The chemical problem at this site is one of mixed neighbours. The target, a thioredoxin family protein from an Actinomycetota bacterium, presents a tryptophan, a cysteine and a proline beside small aliphatic residues, with lysines and acidic residues close around them. A binder must cover the greasy part, satisfy exposed backbone polar groups and place its charges opposite the right partners. The binder here is a nanobody of 121 residues. Both the structures and the binding outcomes below are computational estimates based on predicted interfaces; none has been measured.

Target sequence: MSKIILLGANWCPVTQDAKNLFKSLKGEPGLNYEYVDIDSDKGKKLVDKFSVTDVPKTIVEDKIIFHGEPPKDKLIQLINKDT

Starting nanobody sequence: EVQLVESGGGLVQPGGSLRLSCAASGSISSDYVMAWYRQAPGKGRELVAGISSGGITAYADSVKGRFTISRDNAKNTLYLQMNSLRPEDTAVYYCAFIPDPTAGTTEPDYWGQGTLVTVSS

Predicted complex (target, then binder):
Amino acid sequence: MSKIILLGANWCPVTQDAKNLFKSLKGEPGLNYEYVDIDSDKGKKLVDKFSVTDVPKTIVEDKIIFHGEPPKDKLIQLINKDT
Amino acid sequence: EVQLVESGGGLVQPGGSLRLSCAASGSISSDYVMAWYRQAPGKGRELVAGISSGGITAYADSVKGRFTISRDNAKNTLYLQMNSLRPEDTAVYYCAFIPDPTAGTTEPDYWGQGTLVTVSS
Repeated sequence: MSKIILLGANWCPVTQDAKNLFKSLKGEPGLNYEYVDIDSDKGKKLVDKFSVTDVPKTIVEDKIIFHGEPPKDKLIQLINKDT
Repeated sequence: EVQLVESGGGLVQPGGSLRLSCAASGSISSDYVMAWYRQAPGKGRELVAGISSGGITAYADSVKGRFTISRDNAKNTLYLQMNSLRPEDTAVYYCAFIPDPTAGTTEPDYWGQGTLVTVSS
């Protein structure tokens, strides 16, 4: 299971909603999740790499998969992917 | 110390537009967030939109697509363009400043006086 990165900002309520969504899925097998703040060293590099202009973003295998809070059903599908 | 002065509020009809301005002065750090919050009568303050010193924005879902936050770095001035206004947008709008957004705080350190926006026929 590839690592899922949530790129966001602590001051952003939509980022908090996305964090809560990921927290609610902690029981899903294969969830490999990291939150990265846009103002951290790693976050600044991701912002530059993807030319990010708004948050949150969900990033998997060097690609933005979701903009904003992910749809729950699609996030579960992503977590349960066998590849 | 940061001082924030809002302007641009007023009375508009539904579907109308307003542009809010917020002039920031004082000791402005290199990393910061400026934001617009609003408070409707009998409710708490809620984030409307924010913008980081690096230009990254975030919007409340209720205003996304209608409001645009922007900043003039040379003048340290924050703007909020409000289009397609609705009666539920009626609130006091506050400019806010977060001097260290990575410190783990979710609430701004500095606030303006507020500017009233009324959306009514």

Residues are numbered sequentially along each chain, not by an antibody scheme.

In the starting model, CDR2 does much of the work. Binder Ile56 lies against target Ile38, Val47, Thr53, Asp54 and Val55, while binder Thr57 pairs backbone to backbone with target Thr53 and Val55, and its side chain also hydrogen-bonds to the backbone of Thr53. Binder Ala58 and Val33 (CDR1) cover target Trp11, with Ala58 also reaching Cys12. Framework Leu47 meets target Pro13. At the edges, binder Asp31 (CDR1) forms a salt bridge with target Lys44, and binder Thr102 (CDR3) rests on target Asp39.

## Candidate 1

All told, the Gly50→Ser/Ile56→Phe/Ala58→Pro variant is predicted to bind the target far more weakly than the starting design, which stays the current lead. All three positions are in CDR2. Gly50 lies at the margin of target Trp11, Ile56 fills the aliphatic patch, and Ala58 covers Trp11 and Cys12. With the substitutions, the model finds no reliable placement, so no new contacts can be read. Phe56 may be too large for the space Ile56 occupies, but the substitutions are not separated.

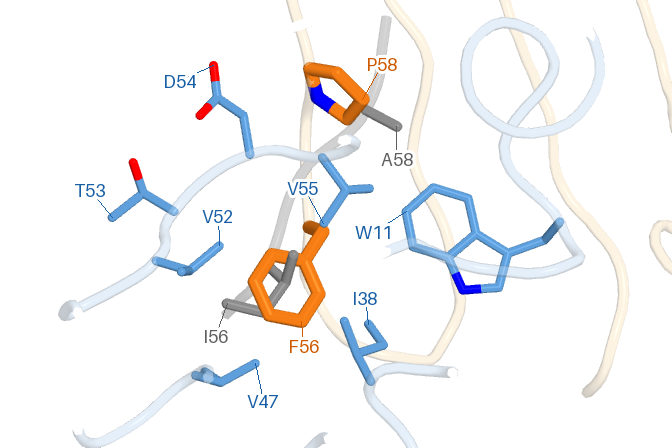
Close-up of Ile56→Phe and Ala58→Pro near target Trp11, Ile38, Thr53 and Val55, with the old side chains in gray, the new ones in orange and the target's residues in blue. Only one of the repeated predictions is pictured each time, with dashes for its possible hydrogen bonds; the discussion ignores those that don't recur across predictions.

## Candidate 2

Gly50→Tyr/Gly55→Ala/Ile98→Glu, compared with the current lead, is predicted to reduce affinity for the target, and it is not carried forward. In the lead, Gly50 (CDR2) and Ile98 (CDR3) only graze target Trp11, and Gly55 (CDR2) only grazes Thr53. The altered complex has no dependable pose. One plausible contributor is Glu98, which brings a charge to the neighbourhood of a large aromatic side chain; the bulk of Tyr50 could matter as well.

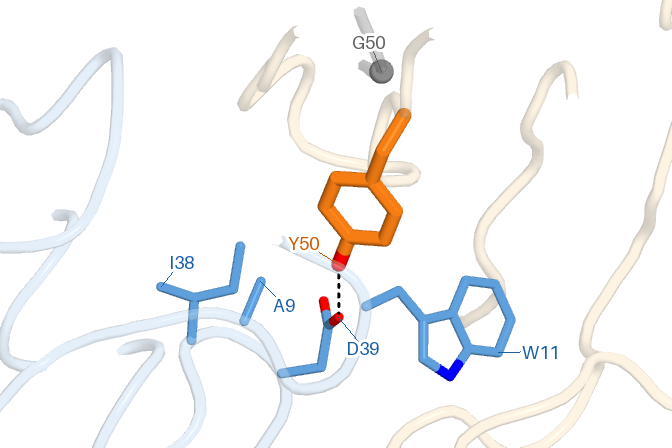
Close-up of Gly50→Tyr near target Ala9, Trp11, Ile38 and Asp39.

## Candidate 3

If we introduce Ile56→Lys/Thr57→Ser/Tyr59→Ser, what we will see, by prediction, is much looser binding; the lead is unchanged. These CDR2 residues run along the target's Thr53–Val55 segment. Ile56 supplies the nonpolar contact, Thr57 the backbone pairing and a side-chain hydrogen bond, and Tyr59 a marginal touch on Val14. The new interface is not resolved with confidence. Lys56 probably suits the spot poorly, since it puts a charge where Ile56 had met mainly aliphatic side chains, though the other two substitutions may contribute.

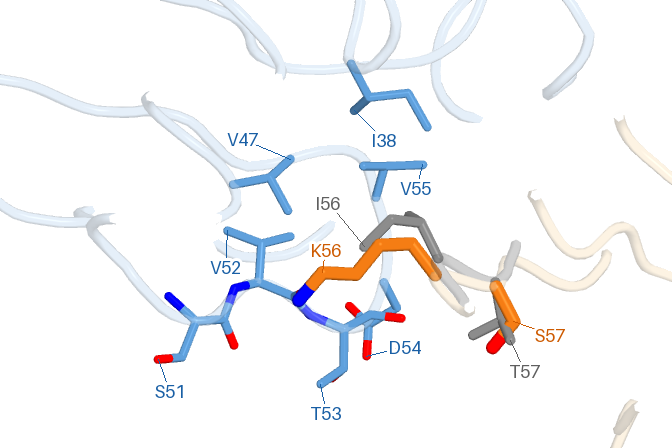
Close-up of Ile56→Lys and Thr57→Ser, laid onto the earlier design's pose, near target Ile38, Val47, Thr53 and Val55.

## Candidate 4

If the binder takes on Gly54→Arg, its engagement with the target is predicted to be greatly enhanced, and this design becomes the current lead. Gly54, in CDR2, makes no steady contact with the target. Arg54 forms a salt bridge with target Asp39, hydrogen-bonds through its side chain to the backbone of Ile38, and lies along Lys44. There are small costs: binder Ile56 no longer packs against Thr53, and binder Asp61 now sits near target Glu69, a like charge. Because this is a single substitution, the gain belongs to it, and the likely reason is the new positive charge facing Asp39.

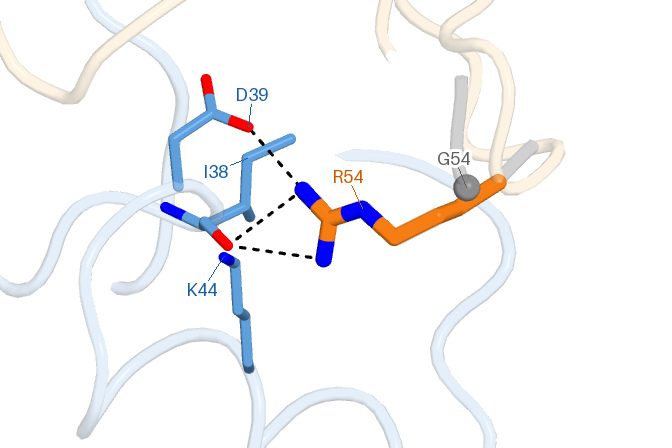
Close-up of Gly54→Arg near target Ile38, Asp39 and Lys44.

## Candidate 5

Thr57→Val/Ala58→Gly/Gly104→Glu is predicted, relative to the current lead, to be beneficial for binding the target, and all three substitutions are carried forward. In CDR2, Val57 keeps the backbone pairing with target Thr53 and Val55; it gives up the side-chain hydrogen bond of Thr57 but packs on Asp54. Gly58 touches Trp11 and Cys12 only lightly, where Ala58 had packed on them. In CDR3, Glu104 stays at the fringe of Asn10, as Gly104 did, while the unchanged Thr106 gains contact with Trp11. Binder Asp61 also comes near target Asp17, another like charge. The smaller residue at 58 may relieve crowding, but the gain cannot be assigned to any one change.

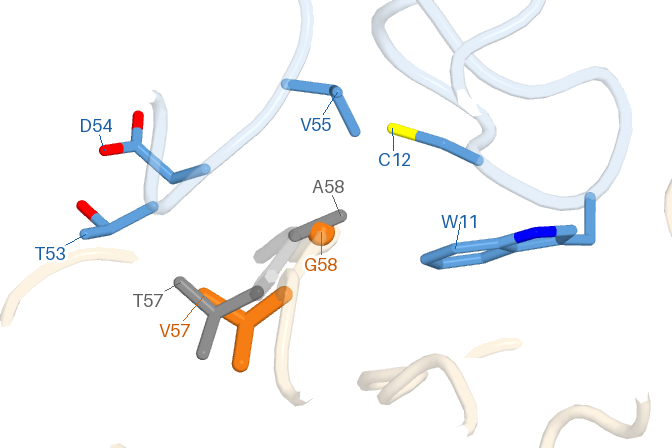
Close-up of Thr57→Val and Ala58→Gly near target Trp11, Cys12, Thr53, Asp54 and Val55.

## Candidate 6

All told, the Arg54→Gly/Val57→Thr/Gly58→Phe variant is predicted to bind the target far more weakly, so the lead stands. All three sit in CDR2. Gly54 loses the salt bridge to target Asp39 and the hydrogen bond to Ile38. Thr57 keeps its backbone pairing with Thr53 but not with Val55. Phe58 does pack on Trp11, Cys12 and Pro13, and Ile56 regains Thr53, yet Thr106 shifts from Asn10 and Trp11 to Gln16. Losing the charge at 54 is a likely part of the penalty, and the added aromatic contact evidently does not make up for the whole set of changes.

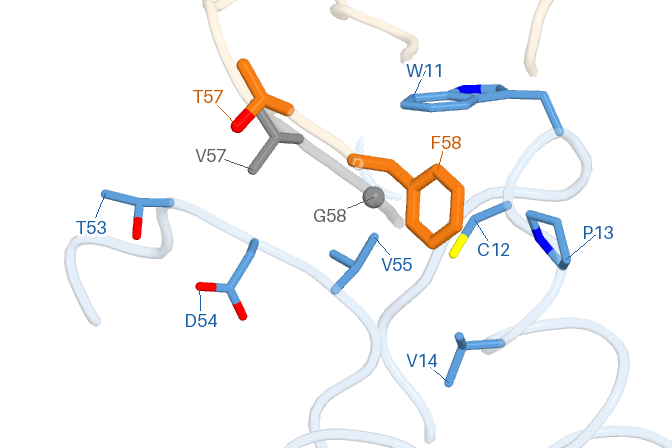
Close-up of Gly58→Phe and Val57→Thr near target Trp11, Cys12, Pro13, Thr53 and Val55.

## Candidate 7

Val33→Ile, compared with the current lead, is predicted to reduce affinity for the target sharply, and Val33 is retained. This CDR1 residue packs on target Trp11, and Ile33 does the same, so the contacts do not explain the result. The added bulk may be poorly tolerated here, but that is only an inference. As a single substitution, it does show the position to be sensitive in the predictions.

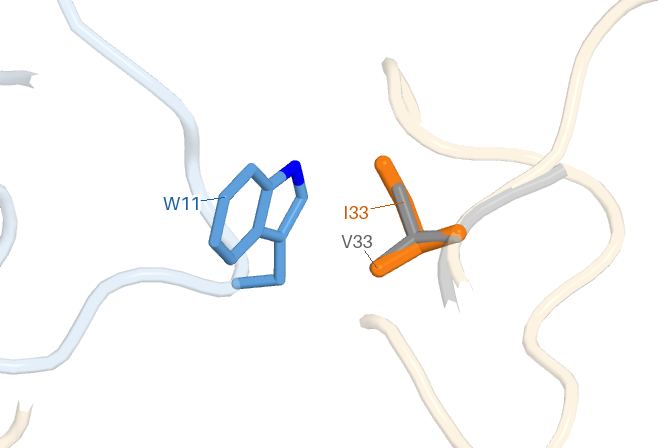
Close-up of Val33→Ile near target Trp11.

## Candidate 8

If we introduce Ile51→Tyr/Ser52→Leu/Val57→Ala/Thr106→Ser, what we will see, by prediction, is much looser binding, with no change of lead. In CDR2, Tyr51 loses a faint touch on target Trp11, Leu52 exchanges light contact with Trp11 and Ile38 for firmer packing on Ile38, and Ala57 keeps the backbone pairing but no longer packs on Asp54. In CDR3, Ser106 loses the contact Thr106 had with Asn10 and Trp11. The smaller side chains at 57 and 106 probably leave surface uncovered, though the four effects are not separated.

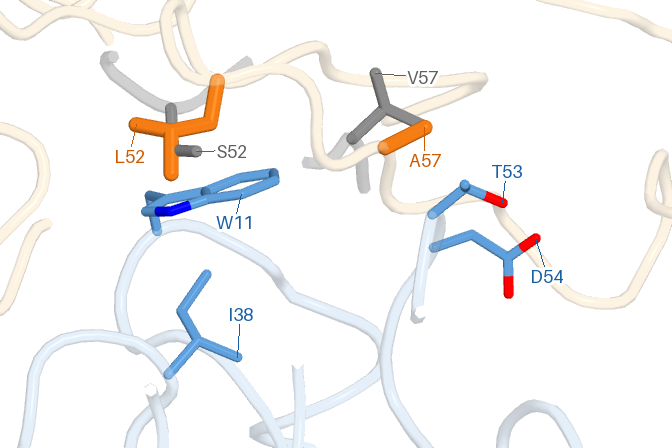
Close-up of Val57→Ala and Ser52→Leu near target Trp11, Ile38, Thr53 and Asp54.

## Candidate 9

If the binder takes on Gly55→Asn, its engagement with the target is predicted to be about the same, and the lead is kept as it was. Residue 55, in CDR2, only brushes target Thr53, before and after. The visible change is next door, where Arg54 moves its salt bridge from Asp39 to Asp48. Exchanging one acidic partner for another preserves the charge pairing, which plausibly accounts for the small net effect.

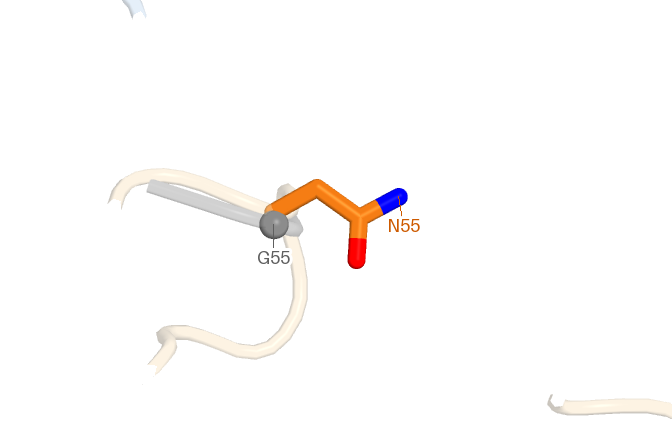
Close-up of Gly55→Asn, with no target residue near enough to be drawn.

## Candidate 10

Thr106→Tyr is predicted, relative to the current lead, to be detrimental to binding the target, and Thr106 stays. This CDR3 residue packs on target Asn10 and Trp11, and Tyr106 packs on the same pair. The contacts therefore offer no explanation. The larger side chain may be awkward to fit, but an aromatic residue next to Trp11 is clearly not enough to secure a predicted gain.

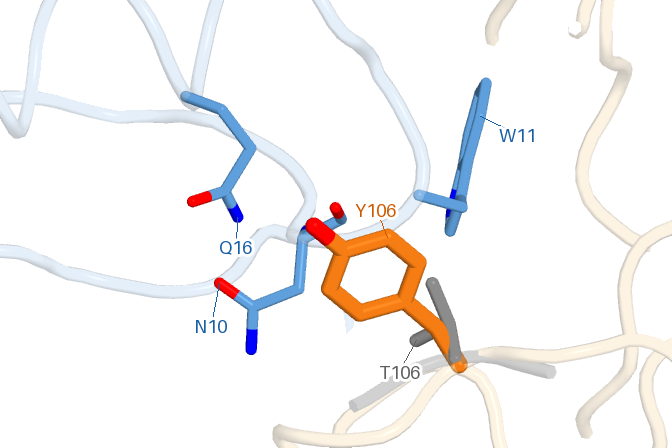
Close-up of Thr106→Tyr near target Asn10, Trp11 and Gln16.

## Candidate 11

All told, the Val33→Leu/Gly50→Ser/Ile56→Met/Pro101→Phe variant is predicted to bind the target far more weakly and is not carried forward. In the lead, Val33 (CDR1) covers target Trp11, Gly50 (CDR2) grazes it, and Ile56 (CDR2) packs on Ile38, Val47 and Asp54. Pro101 (CDR3) lies lightly against Asn10, Trp11, Asp37 and Asp39. No trustworthy pose emerges for the variant. Met56 stays nonpolar, so loss of greasy character cannot be the reason at that position; altered side-chain size at 33 and 56 is one possibility.

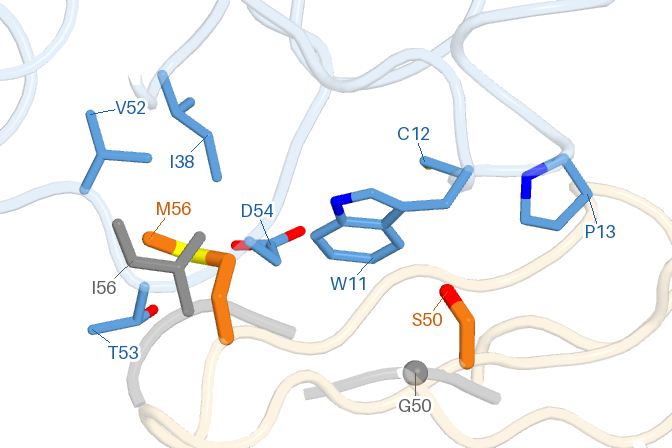
Close-up of Ile56→Met and Gly50→Ser near target Trp11, Cys12, Ile38 and Thr53.

## Candidate 12

Pro99→Lys/Pro101→Phe/Thr102→Ile/Thr106→Pro, compared with the current lead, is predicted to enhance affinity for the target, and this design becomes the new lead. All four are in CDR3. Phe101 packs on target Asp39, where Pro101 had only light contacts. Ile102 still packs on Asp37 and Asp39, and its backbone now hydrogen-bonds to Asn10. Pro106 keeps the packing on Asn10 and Trp11, while residue 99 has no steady contact either way. The larger nonpolar side chains at 101 and 102 may cover the surface better, but credit stays with the group. Pro101→Phe also appears in Candidate 11, so its presence alone does not determine the outcome.

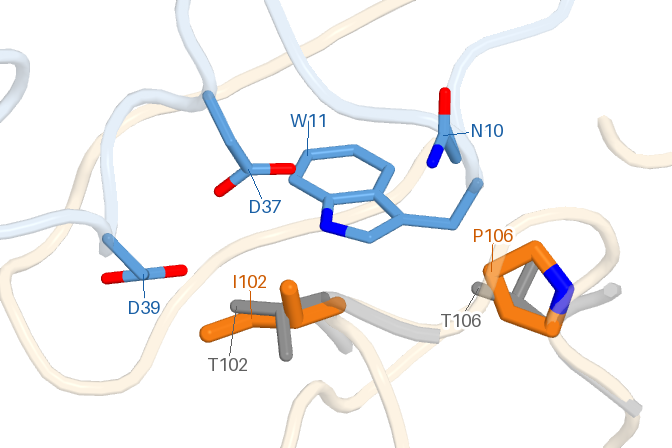
Close-up of Thr102→Ile and Thr106→Pro near target Asn10, Trp11, Asp37 and Asp39.

## Candidate 13

If we introduce Gly50→Phe/Arg54→Lys/Pro106→Ile, what we will see, by prediction, is much looser binding, and the lead holds. Gly50 and Arg54 are in CDR2, Pro106 in CDR3. The lead has Gly50 at the edge of target Trp11, Arg54 bound to Asp39 and the Ile38 backbone, and Pro106 on Asn10 and Trp11. The replacement contacts cannot be read with confidence. Lys54 keeps the positive charge, so charge loss is not the cause; the bulk of Phe50 is a reasonable suspect, though unproven.

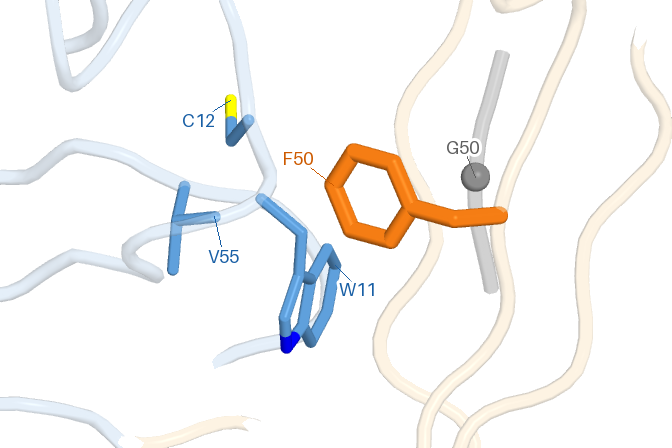
Close-up of Gly50→Phe near target Trp11, Cys12 and Val55.

## Candidate 14

If the binder takes on Gly50→Asn/Arg54→Gly/Ile102→Val, its engagement with the target is predicted to be severely impaired, so nothing is carried forward. The two CDR2 changes affect the light touch on target Trp11 and the Arg54 anchor on Asp39 and Ile38. In CDR3, Ile102 packs on Asp37 and Asp39 and hydrogen-bonds through its backbone to Asn10. The model gives no firm pose for the replacements. Removing the charge at 54 is the likeliest single contributor, given the reverse change in Candidate 4.

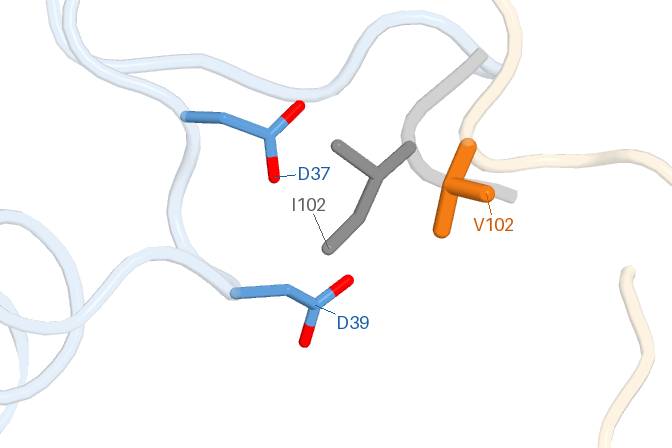
Close-up of Ile102→Val near target Asp37 and Asp39.

## Candidate 15

Val33→Ile/Val57→Thr/Gly58→Lys/Glu104→Arg is predicted, relative to the current lead, to be strongly detrimental to binding the target, and the lead remains. In that lead, Val33 (CDR1) packs on target Trp11, Val57 (CDR2) combines backbone pairing with packing on Asp54, Gly58 (CDR2) stays small beside Trp11, and Glu104 (CDR3) forms a salt bridge with Lys19. The variant's interface is left unresolved. Arg104 would set a positive charge where Glu104 had met a lysine, a probable cost, while Val33→Ile already does harm alone in Candidate 7.

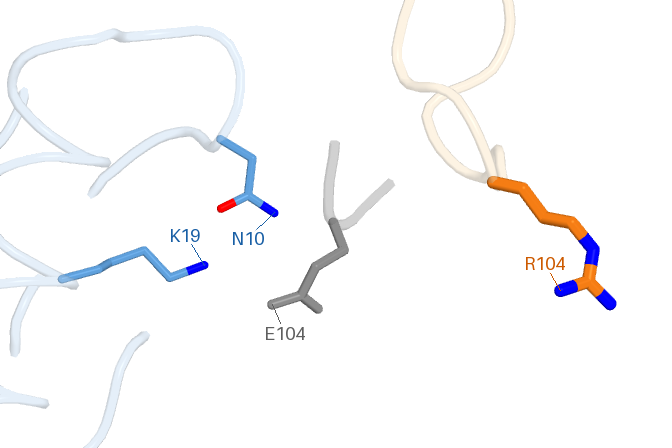
Close-up of Glu104→Arg, laid onto the earlier design's pose, near target Asn10 and Lys19.

## Candidate 16

All told, the Ile56→Thr/Glu104→Arg/Pro106→Thr variant is predicted to bind the target far more weakly, and the lead is retained. Ile56 (CDR2) packs on target Ile38, Val47 and Asp54; Glu104 (CDR3) pairs with Lys19; Pro106 (CDR3) packs on Asn10 and Trp11. None of the replacements can be placed reliably. Thr56 is smaller and more polar than Ile56, which probably weakens the aliphatic contact, but the charge reversal at 104 arrives with it.

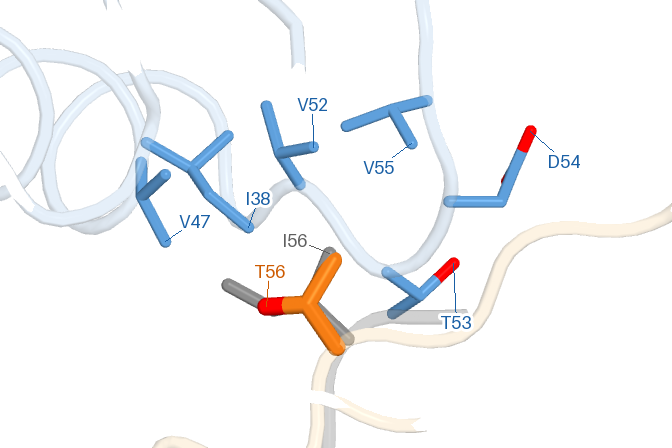
Close-up of Ile56→Thr, laid onto the earlier design's pose, near target Ile38, Val47, Thr53 and Val55.

## Candidate 17

Val33→Ile/Arg54→Val/Glu104→Arg, compared with the current lead, is predicted to reduce affinity for the target greatly, and it is set aside. Here the new contacts can be read. Ile33 (CDR1) still packs on target Trp11. Val54 (CDR2) has no steady contact, so the salt bridge to Asp39 and the hydrogen bond to the Ile38 backbone are gone. Arg104 (CDR3) loses the salt bridge with Lys19 and sits near Lys23, a like charge. Lost charge pairing is the likely common thread, with Val33→Ile adding its own penalty.

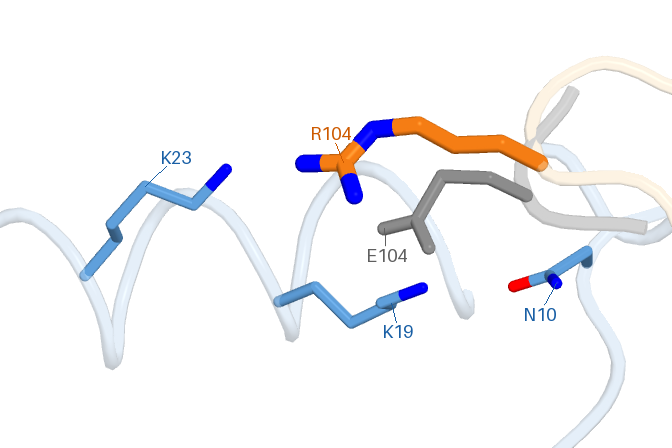
Close-up of Glu104→Arg near target Asn10, Lys19 and Lys23.

## The best design

The overall best is Candidate 12, predicted to bind far more strongly than the starting nanobody. It carries Gly54→Arg, Thr57→Val, Ala58→Gly, Pro99→Lys, Pro101→Phe, Thr102→Ile, Gly104→Glu and Thr106→Pro.

Best nanobody sequence: EVQLVESGGGLVQPGGSLRLSCAASGSISSDYVMAWYRQAPGKGRELVAGISSRGIVGYADSVKGRFTISRDNAKNTLYLQMNSLRPEDTAVYYCAFIKDFIAETPEPDYWGQGTLVTVSS

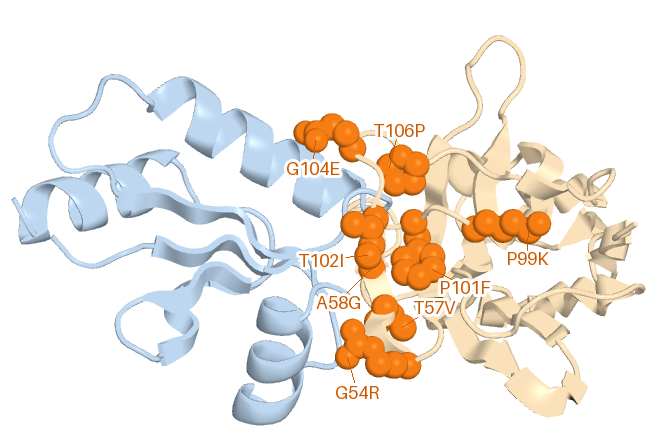
The whole complex of the best design, with the target in pale blue, the binder in pale orange and the side chains that differ from the start as orange spheres.

## What this target wants from a binder

The predictions most clearly favor a positive, hydrogen-bonding side chain at binder position 54, facing target Asp39 and the Ile38 backbone. Arg54 brings a large gain on its own, and every candidate that replaces it fares far worse, although always alongside other changes. Lysine there is not cleanly tested.

Position 56 favors isoleucine against the Ile38 and Val47 patch. Phe, Lys, Met and Thr all appear only in losing groups, so both size and polarity seem to matter. Position 33 favors valine over Trp11; isoleucine alone is costly even though it keeps the contact. Position 57 supplies backbone pairing to Thr53 and Val55, and valine is the residue in the best design.

Small residues look safest at 50 and 58, where every larger replacement belongs to a losing group, though none is tested alone. Position 55 tolerates asparagine.

In CDR3, the best design places nonpolar residues at 101 and 102 by Asp37 and Asp39, proline at 106 against Asn10 and Trp11, and a negative charge at 104 opposite Lys19. These arrive in groups, so their separate worth is uncertain; tyrosine at 106, tested alone in the earlier lead, is unfavorable. Arginine at 104 is best avoided near Lys19 and Lys23. Binder Asp61, close to target Glu69, remains an untested like-charge contact.